The target is a Fic family protein from Methanomicrobiales, or possibly one domain of it. Its site is largely helical, a mix of charged, polar and aromatic side chains, and the binder is an 81-residue minibinder.

Target: MRRLLISLRKEPLRTNDAMRCLGLSHRPTFLYDSLRPAIQTGFVEMTQPDSPRSPTQKYRLTERGRRYLQRYVTS

Starting binder: MSRKKLFRKYKRILKRYGLKNLSKRDRDIFVREYARYRIKGYSLNRAFAEALQYAKKKGIKVDVEKYFENEEEIAKEMAAQ

The two are predicted to dock like this:
């Protein structure tokens, strides 16, 4: 969870770009064990929620996600 | 491990890390749903997120920040016997 949120600090990212930041190559594991839980728990949101399958879809931190990172910076 | 033993294990652990302020009834509802996903093979965070969605439908407010603040500790305790 924490590393995913850090990757989204600067700007919204597409799935592949977030995976690249994390050094991950297995998309289903990333989606189901990191990205989807982050959305379900309210830390991450889609930039285009009405078009969930959009090829330009990006993911950004919510206010809750930003507050979490302010409290628990990794360094 | 039996379903009963897993339920007690998950309840003990999660009570410290996000379910502390829930009533016994609400805590048991959440942990039962969480255990259902864990038994199916879902990862810790995936199972928590699915149980949270169910809890939201029931009006149960879980301390999500407390859980993720302690993500590493939870993983260690879940892996221990």
């Amino acid at each position: 969870m924490r590393r995913l949120l850090i990757s989204l600090r600067k700007e919204p990212l597409r799935t592949n770009d977030a995976m690249r930041c994390l050094g991950l190559s297995h998309r289903p594991t990333f989606l189901y064990d990191s990205l989807r839980p982050a959305i379900q728990t309210g830390f991450v949101e889609m930039t285009q929620p009405d078009s969930p399958r959009s090829p330009t879809q990006k993911y950004r931190l919510t206010e809750r996600g930003r507050r979490y990172l302010q409290r628990y910076v990794t360094s | 491990m039996s379903r009963k033993k897993l339920f007690r294990k998950y309840k003990r652990i999660l009570k410290r890390y996000g379910l502390k302020n829930l009533s016994k009834r609400d805590r048991d509802i959440f942990v039962r749903e969480y255990a259902r996903y864990r038994i199916k093979g879902y990862s810790l965070n995936r199972a928590f997120a699915e149980a949270l969605q169910y809890a939201k439908k029931k009006g149960i407010k879980v301390d999500v920040e407390k859980y993720f603040e302690n993500e590493e500790e939870i993983a260690k305790e879940m892996a221990a016997q």

The binder's helix 3 lies along the target's stretch from Tyr32 to Thr41, while its helix 4 faces the target's Met1, Phe43 and the helix running from Arg64 to Tyr72. All the structures and changes in binding here are computed, and none is measured. Each variant is built on the best design so far, the baseline, and every swap is in the binder.

## Variant 1: A49G

As long as A49G is included, the binder is predicted to outbind the starting design by a wide margin. Ala49, in helix 3, rests against the target's Pro37 and Gln40, whereas glycine only grazes Gln40. The binder's Gln53 gains a hydrogen bond to target Arg36, and its Glu65 settles against target Phe43 and Tyr68, though its Val64 leaves target Arg64. Removing the methyl probably lets the helices seat more comfortably. This becomes the baseline.

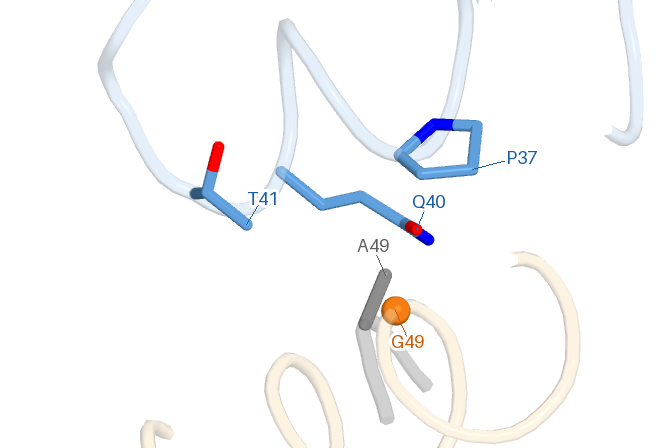
A49G beside target Pro37, Gln40 and Thr41, with the old side chain gray, the new one orange and the target's residues blue. Throughout, dashed lines are the polar contacts of just the one model drawn; the text goes by what most predictions agree on, which may be fewer bonds.

## Variant 2: N45L+E50V

For this binder, N45L+E50V greatly hinders predicted binding. In helix 3, Leu45 keeps the asparagine's contact with target Pro37 and reaches target Met1. Val50, however, cannot make the glutamate's salt bridge to target Arg36 or its hydrogen bond to target Gln40. The binder's Ser43 and Gln53 lose hydrogen bonds too. The polar losses seem to outweigh the new contacts, though neither swap is isolated.

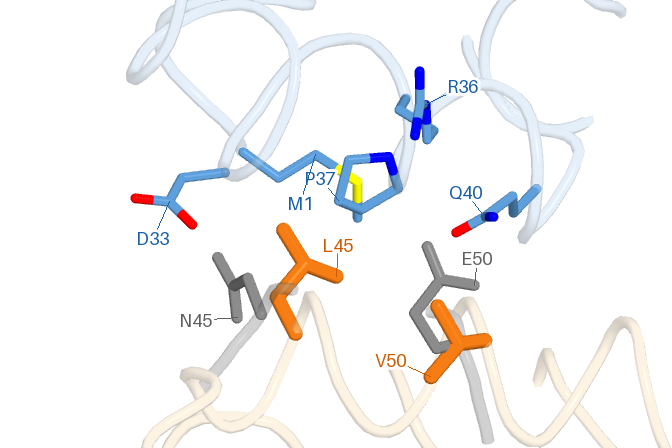
N45L+E50V with target Met1, Asp33, Arg36, Pro37 and Gln40.

## Variant 3: G49A+E50Y

Computed scoring of G49A+E50Y against the target places it far below the baseline. The complex cannot be modelled reliably, so there are no new contacts to read. The pair restores the methyl at 49 and removes the carboxylate that holds target Arg36 and Gln40, and either could be costly.

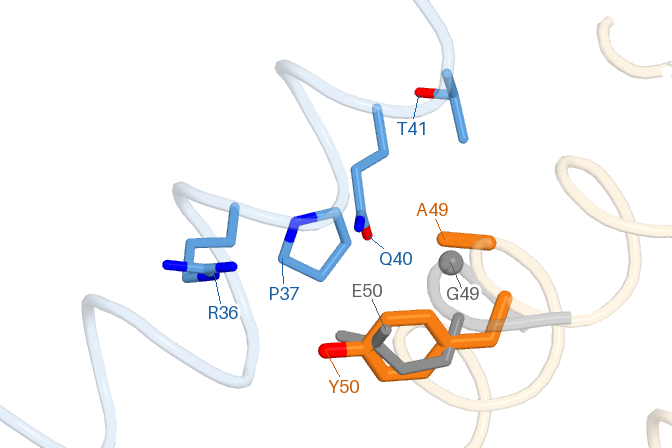
G49A+E50Y near target Arg36, Pro37, Gln40 and Thr41.

## Variant 4: G49N+V64T

The G49N+V64T variant, set against the baseline, is predicted to be a much weaker binder. Its placement is also uncertain. Asparagine may crowd the space beside target Gln40, while threonine puts a hydroxyl in helix 4 where valine lies against target Thr41 and Phe43. The two effects cannot be separated here.

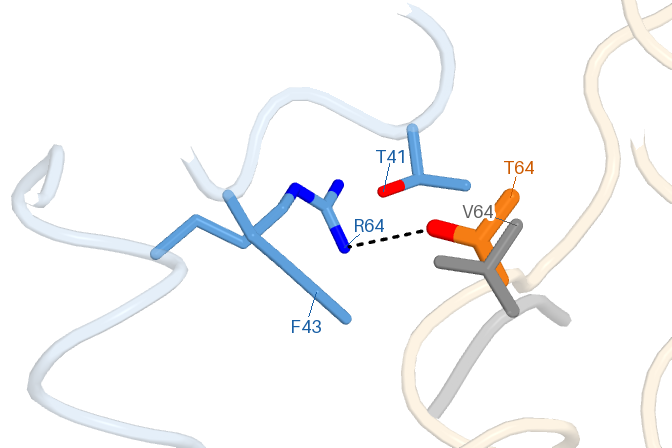
V64T with target Thr41, Phe43 and Arg64.

## Variant 5: S43A+E50V

For S43A+E50V, predicted binding to the target is much lower. Ser43, in the loop before helix 3, hydrogen-bonds to target Asp33, which alanine only brushes. Val50 again gives up the links to target Arg36 and Gln40, and the binder's Gln53 shifts from those side chains to the Gln40 backbone. Both swaps strip polar groups from a polar patch, so both are suspects.

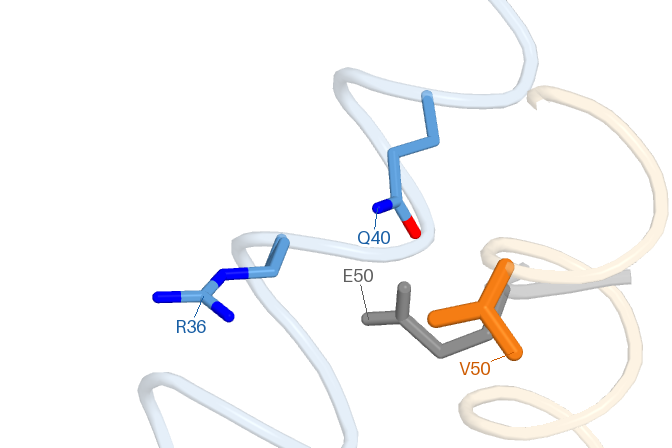
E50V facing target Arg36 and Gln40.

## Variant 6: F48H

With F48H included, the binder is expected to underperform the baseline badly. Phe48, in helix 3, makes only glancing contact with target Thr41, and histidine makes none that persists. The binder's Glu65 also comes away from target Phe43 and Tyr68. That distant loss suggests the hydrophobic ring helps position helix 4, a job the smaller, more polar histidine may do poorly.

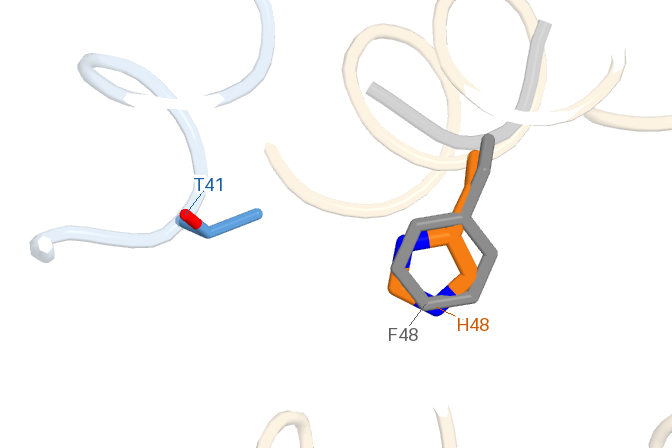
F48H beside target Thr41.

## Variant 7: E50Y

E50Y on its own severely hinders predicted binding, and no dependable complex emerges. Tyrosine can hydrogen-bond, but it is bulky and has no negative charge to offer target Arg36. As with valine at this position, the likely problem is the missing carboxylate, which engages both that arginine and target Gln40.

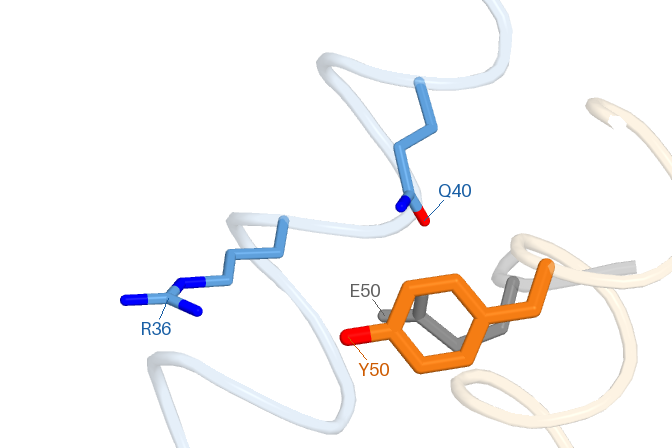
E50Y near target Arg36 and Gln40.

## Variant 8: R46I

The calculation places R46I well below the baseline. Arg46, early in helix 3, lies against the target's Tyr32, and with isoleucine the binder's position becomes uncertain. A long, positively charged side chain suits an aromatic ring next to the target's acidic Asp33, and a short, branched hydrocarbon probably cannot stand in for it.

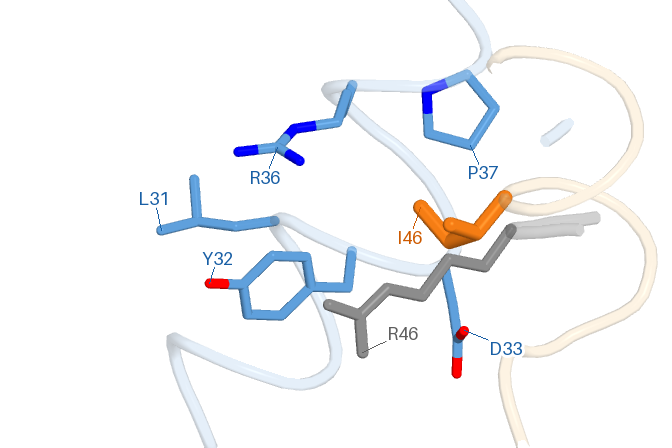
R46I near target Tyr32, Asp33, Arg36 and Pro37.

## Variant 9: E65D

Set against the baseline, the E65D variant is a much weaker binder in the model. Glu65, in helix 4, forms a salt bridge with target Arg64 and leans on target Phe43 and Tyr68. Aspartate, one methylene shorter, keeps the bridge but loses the rings. That lost reach may matter in this background, and new contacts from binder Phe48 to target Thr41 and binder Glu72 to target Arg2 do not compensate.

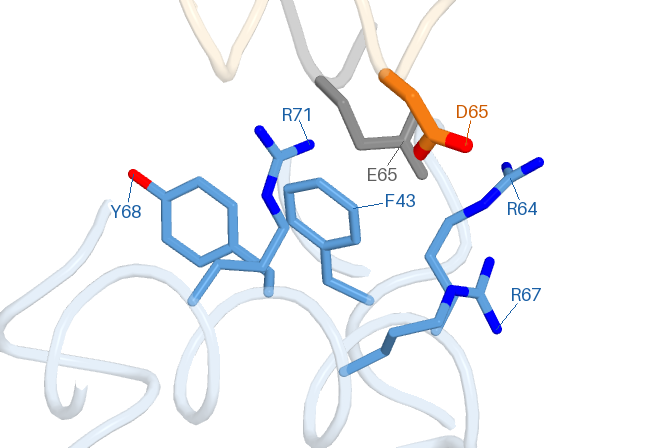
E65D among target Phe43, Arg64, Tyr68 and Arg71.

## Variant 10: S43G+E50V

For S43G+E50V, computed binding is sharply lower. Glycine loses the serine's hydrogen bond to target Asp33 and has no lasting contact of its own. Val50 again forfeits the bonds to target Arg36 and Gln40, and binder Gln53 rearranges as before. Ser43 is not changed alone in either pair, so its own worth is unclear.

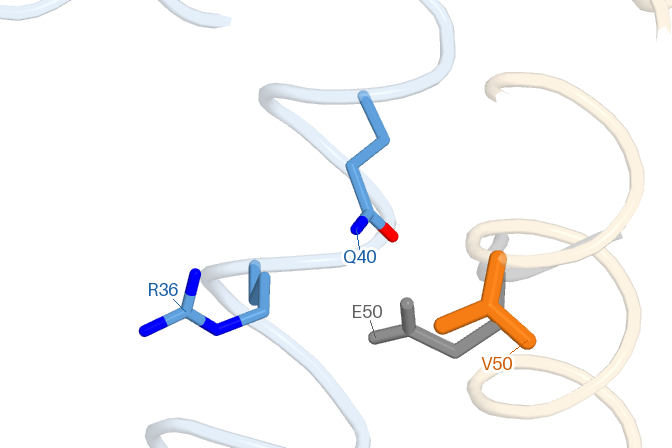
E50V with target Arg36 and Gln40.

## Variant 11: R46E+G49E

A binder carrying R46E+G49E is predicted to fall far short of the baseline, and its pose is unreliable. Glu46 reverses the charge at target Tyr32 and may repel target Asp33. Glu49 brings bulk and charge to the close approach at target Pro37 and Gln40. Either could unseat helix 3.

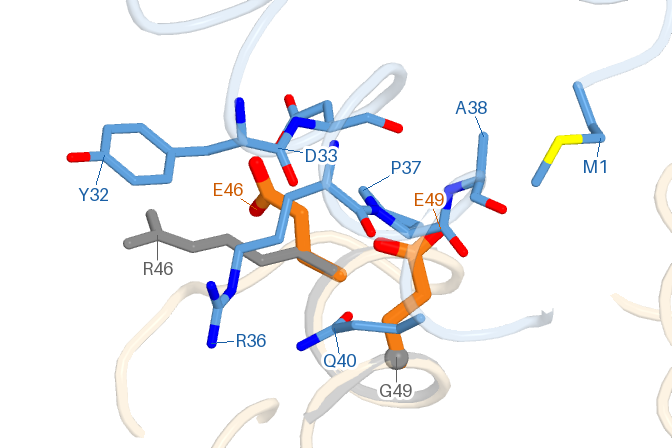
R46E+G49E laid onto the earlier design's pose, near target Tyr32, Asp33, Arg36, Pro37 and Gln40.

## Variant 12: Y17F+G49A

Y17F+G49A strongly hinders modelled binding. Position 17, in a binder loop, stays off the target with either ring. Ala49 presses on target Pro37 and Gln40 again, binder Gln53 loses its hydrogen bonds to the side chains of target Arg36 and Gln40, and binder Glu65 leaves target Phe43. Since this largely undoes variant 1, the methyl is the likelier cause, though an internal effect of Y17F is possible.

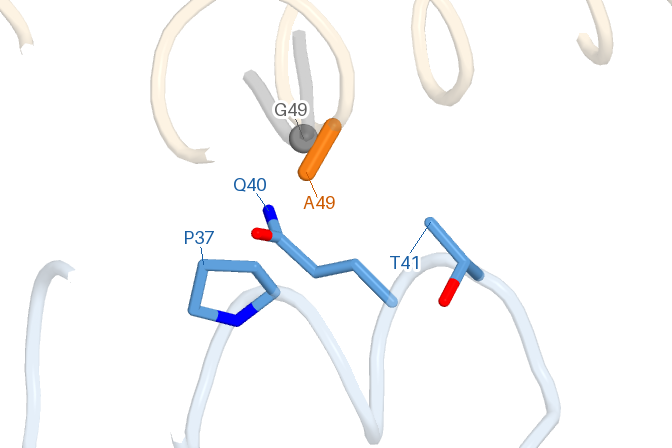
G49A against target Pro37, Gln40 and Thr41.

## Variant 13: L52F+F68W

Scoring of L52F+F68W places its predicted binding above the baseline. In helix 3, Phe52 keeps the leucine's contact with target Thr41 and extends to target Gln40. In helix 4, Trp68 retains the phenylalanine's contacts with target Met1, Thr41, Phe43 and Tyr68, including a backbone hydrogen bond to Tyr68. It also reaches target Pro37 and hydrogen-bonds to Thr41, presumably through the indole NH.

The binder's Phe48 now sits firmly on target Thr41, although its Gln53 releases target Arg36. The larger rings appear to cover this surface better, but the credit belongs to the pair. Both swaps join A49G in the new baseline.

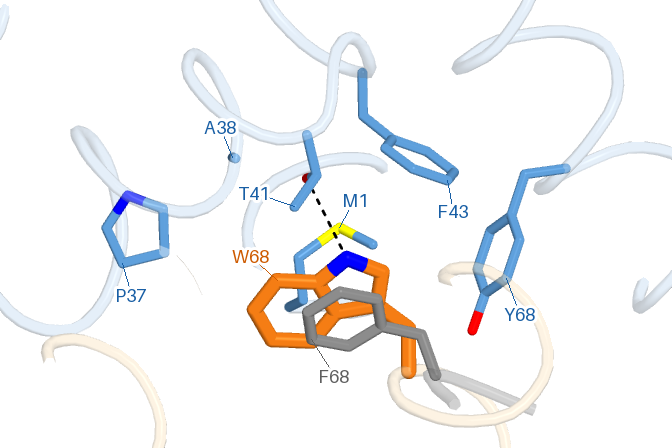
F68W among target Met1, Pro37, Ala38, Thr41, Phe43 and Tyr68.

## Variant 14: E65D

On this baseline, the E65D variant is predicted to be a roughly equivalent binder, and it is not kept. Aspartate again holds target Arg64 and loses target Phe43 and Tyr68, so the local contacts do not explain the contrast with variant 9. Perhaps the enlarged aromatic contacts now secure helix 4 well enough to make the glutamate's reach dispensable.

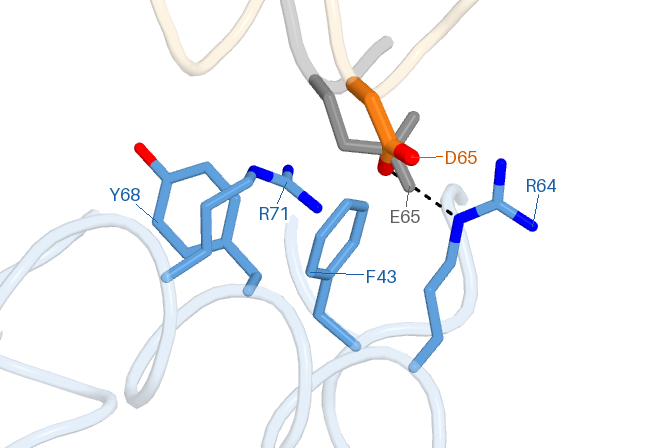
E65D with target Phe43, Arg64, Tyr68 and Arg71.

## Variant 15: E50Y+F52N

For E50Y+F52N, expected binding is far lower, with no trustworthy model of the complex. Tyr50 removes the charge partner of target Arg36, and Asn52 replaces the ring covering target Gln40 and Thr41 with a small amide. E50Y was already very costly alone, so this says little about Asn52.

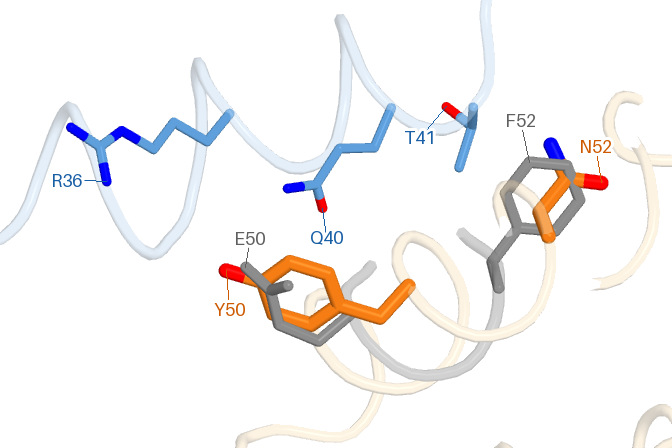
E50Y+F52N near target Arg36, Gln40 and Thr41.

## Variant 16: N45G

As long as N45G is included, the binder is predicted to trail the baseline by a long way. Asparagine and glycine both only skim target Asp33 and Pro37, so the contacts offer no explanation. Glycine may loosen the start of helix 3, without the relief from crowding it seems to bring at 49.

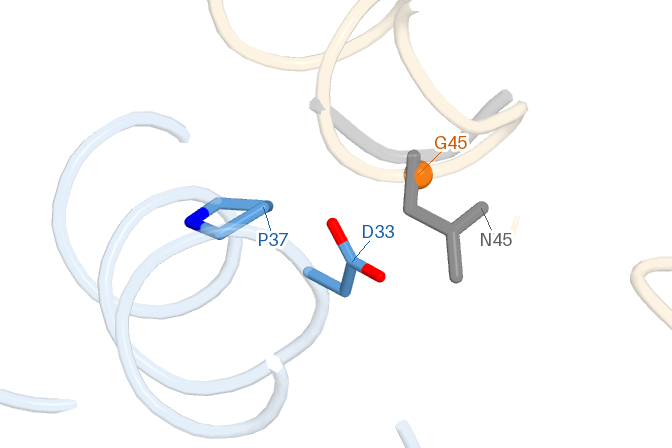
N45G beside target Asp33 and Pro37.

## Variant 17: E69D

For this binder, E69D is about neutral in predicted binding, and the baseline stands. Glu69, in helix 4, rests on target Tyr68 and Tyr72. Aspartate keeps the backbone hydrogen bond to Tyr68 and trades that packing for hydrogen bonds to both tyrosines and a salt bridge to target Arg71, which binder Glu65 also picks up. These polar bonds may gain little because they compete with water.

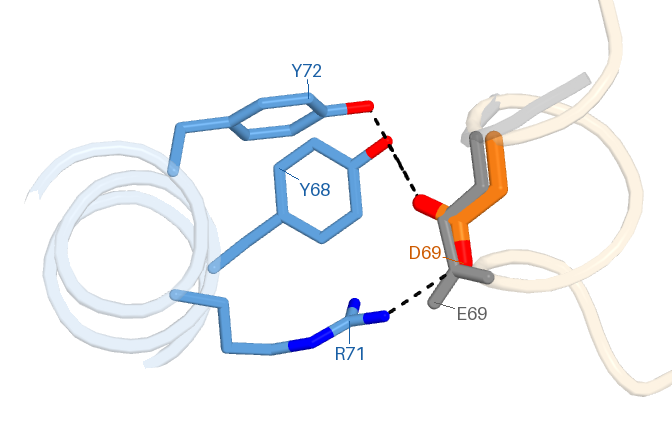
E69D with target Tyr68, Arg71 and Tyr72.

## Variant 18: V64T

The prediction for V64T places it far below the baseline. Threonine is about the size of valine and still touches target Thr41, but it loses target Phe43 and hydrogen-bonds to target Arg64 instead. The binder's Asn45 and Gln53 also gain bonds to the target's backbone. The result suggests that the nonpolar contact with Phe43 is worth more than these additions, which would fit variant 4 as well.

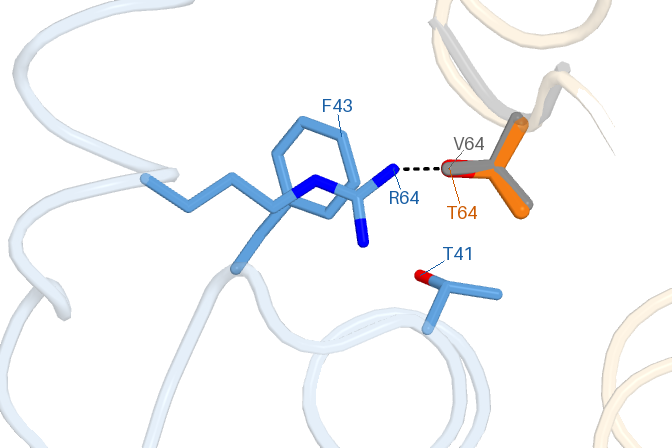
V64T against target Thr41, Phe43 and Arg64.

## What this target wants

The best design is variant 13, carrying A49G+L52F+F68W. It is predicted to bind far better than the start, and its modelled interface is confident.

Final binder: MSRKKLFRKYKRILKRYGLKNLSKRDRDIFVREYARYRIKGYSLNRAFGEAFQYAKKKGIKVDVEKYWENEEEIAKEMAAQ

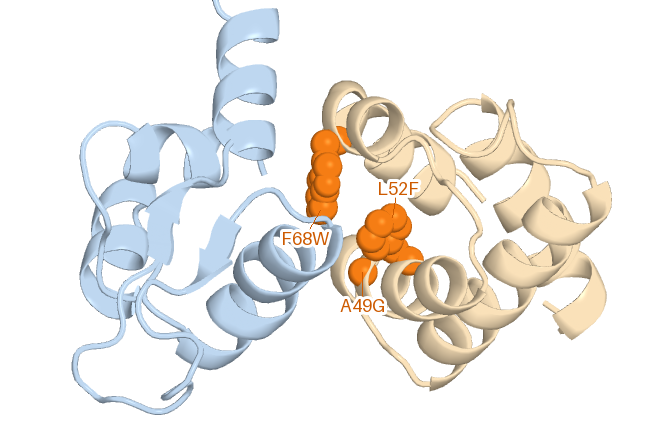
The whole final complex, with the target pale blue, the binder pale orange and the side chains that differ from the start as orange spheres.

The predictions favor a hydrophobic center around the target's Thr41 and Phe43, supplied by the binder's Phe48, Val64 and the Phe52 and Trp68 pair. They favor glycine at binder position 49, where helix 3 passes target Pro37 and Gln40. Alongside, they favor Glu50 for target Arg36 and Gln40, Arg46 for target Tyr32, and keeping Asn45. The binder's Ser43 and Gln53 add hydrogen bonds to target Asp33 and Gln40, though neither is tested alone.

The acidic positions on helix 4 are more forgiving. Binder position 69 takes glutamate or aspartate, and so does 65 once the larger rings are present, with glutamate the safer choice there. The predictions argue against any side chain at 49, losing the charge at 46 or 50, glycine at 45, and polar replacements at 48 or 64, even one that brings a new hydrogen bond.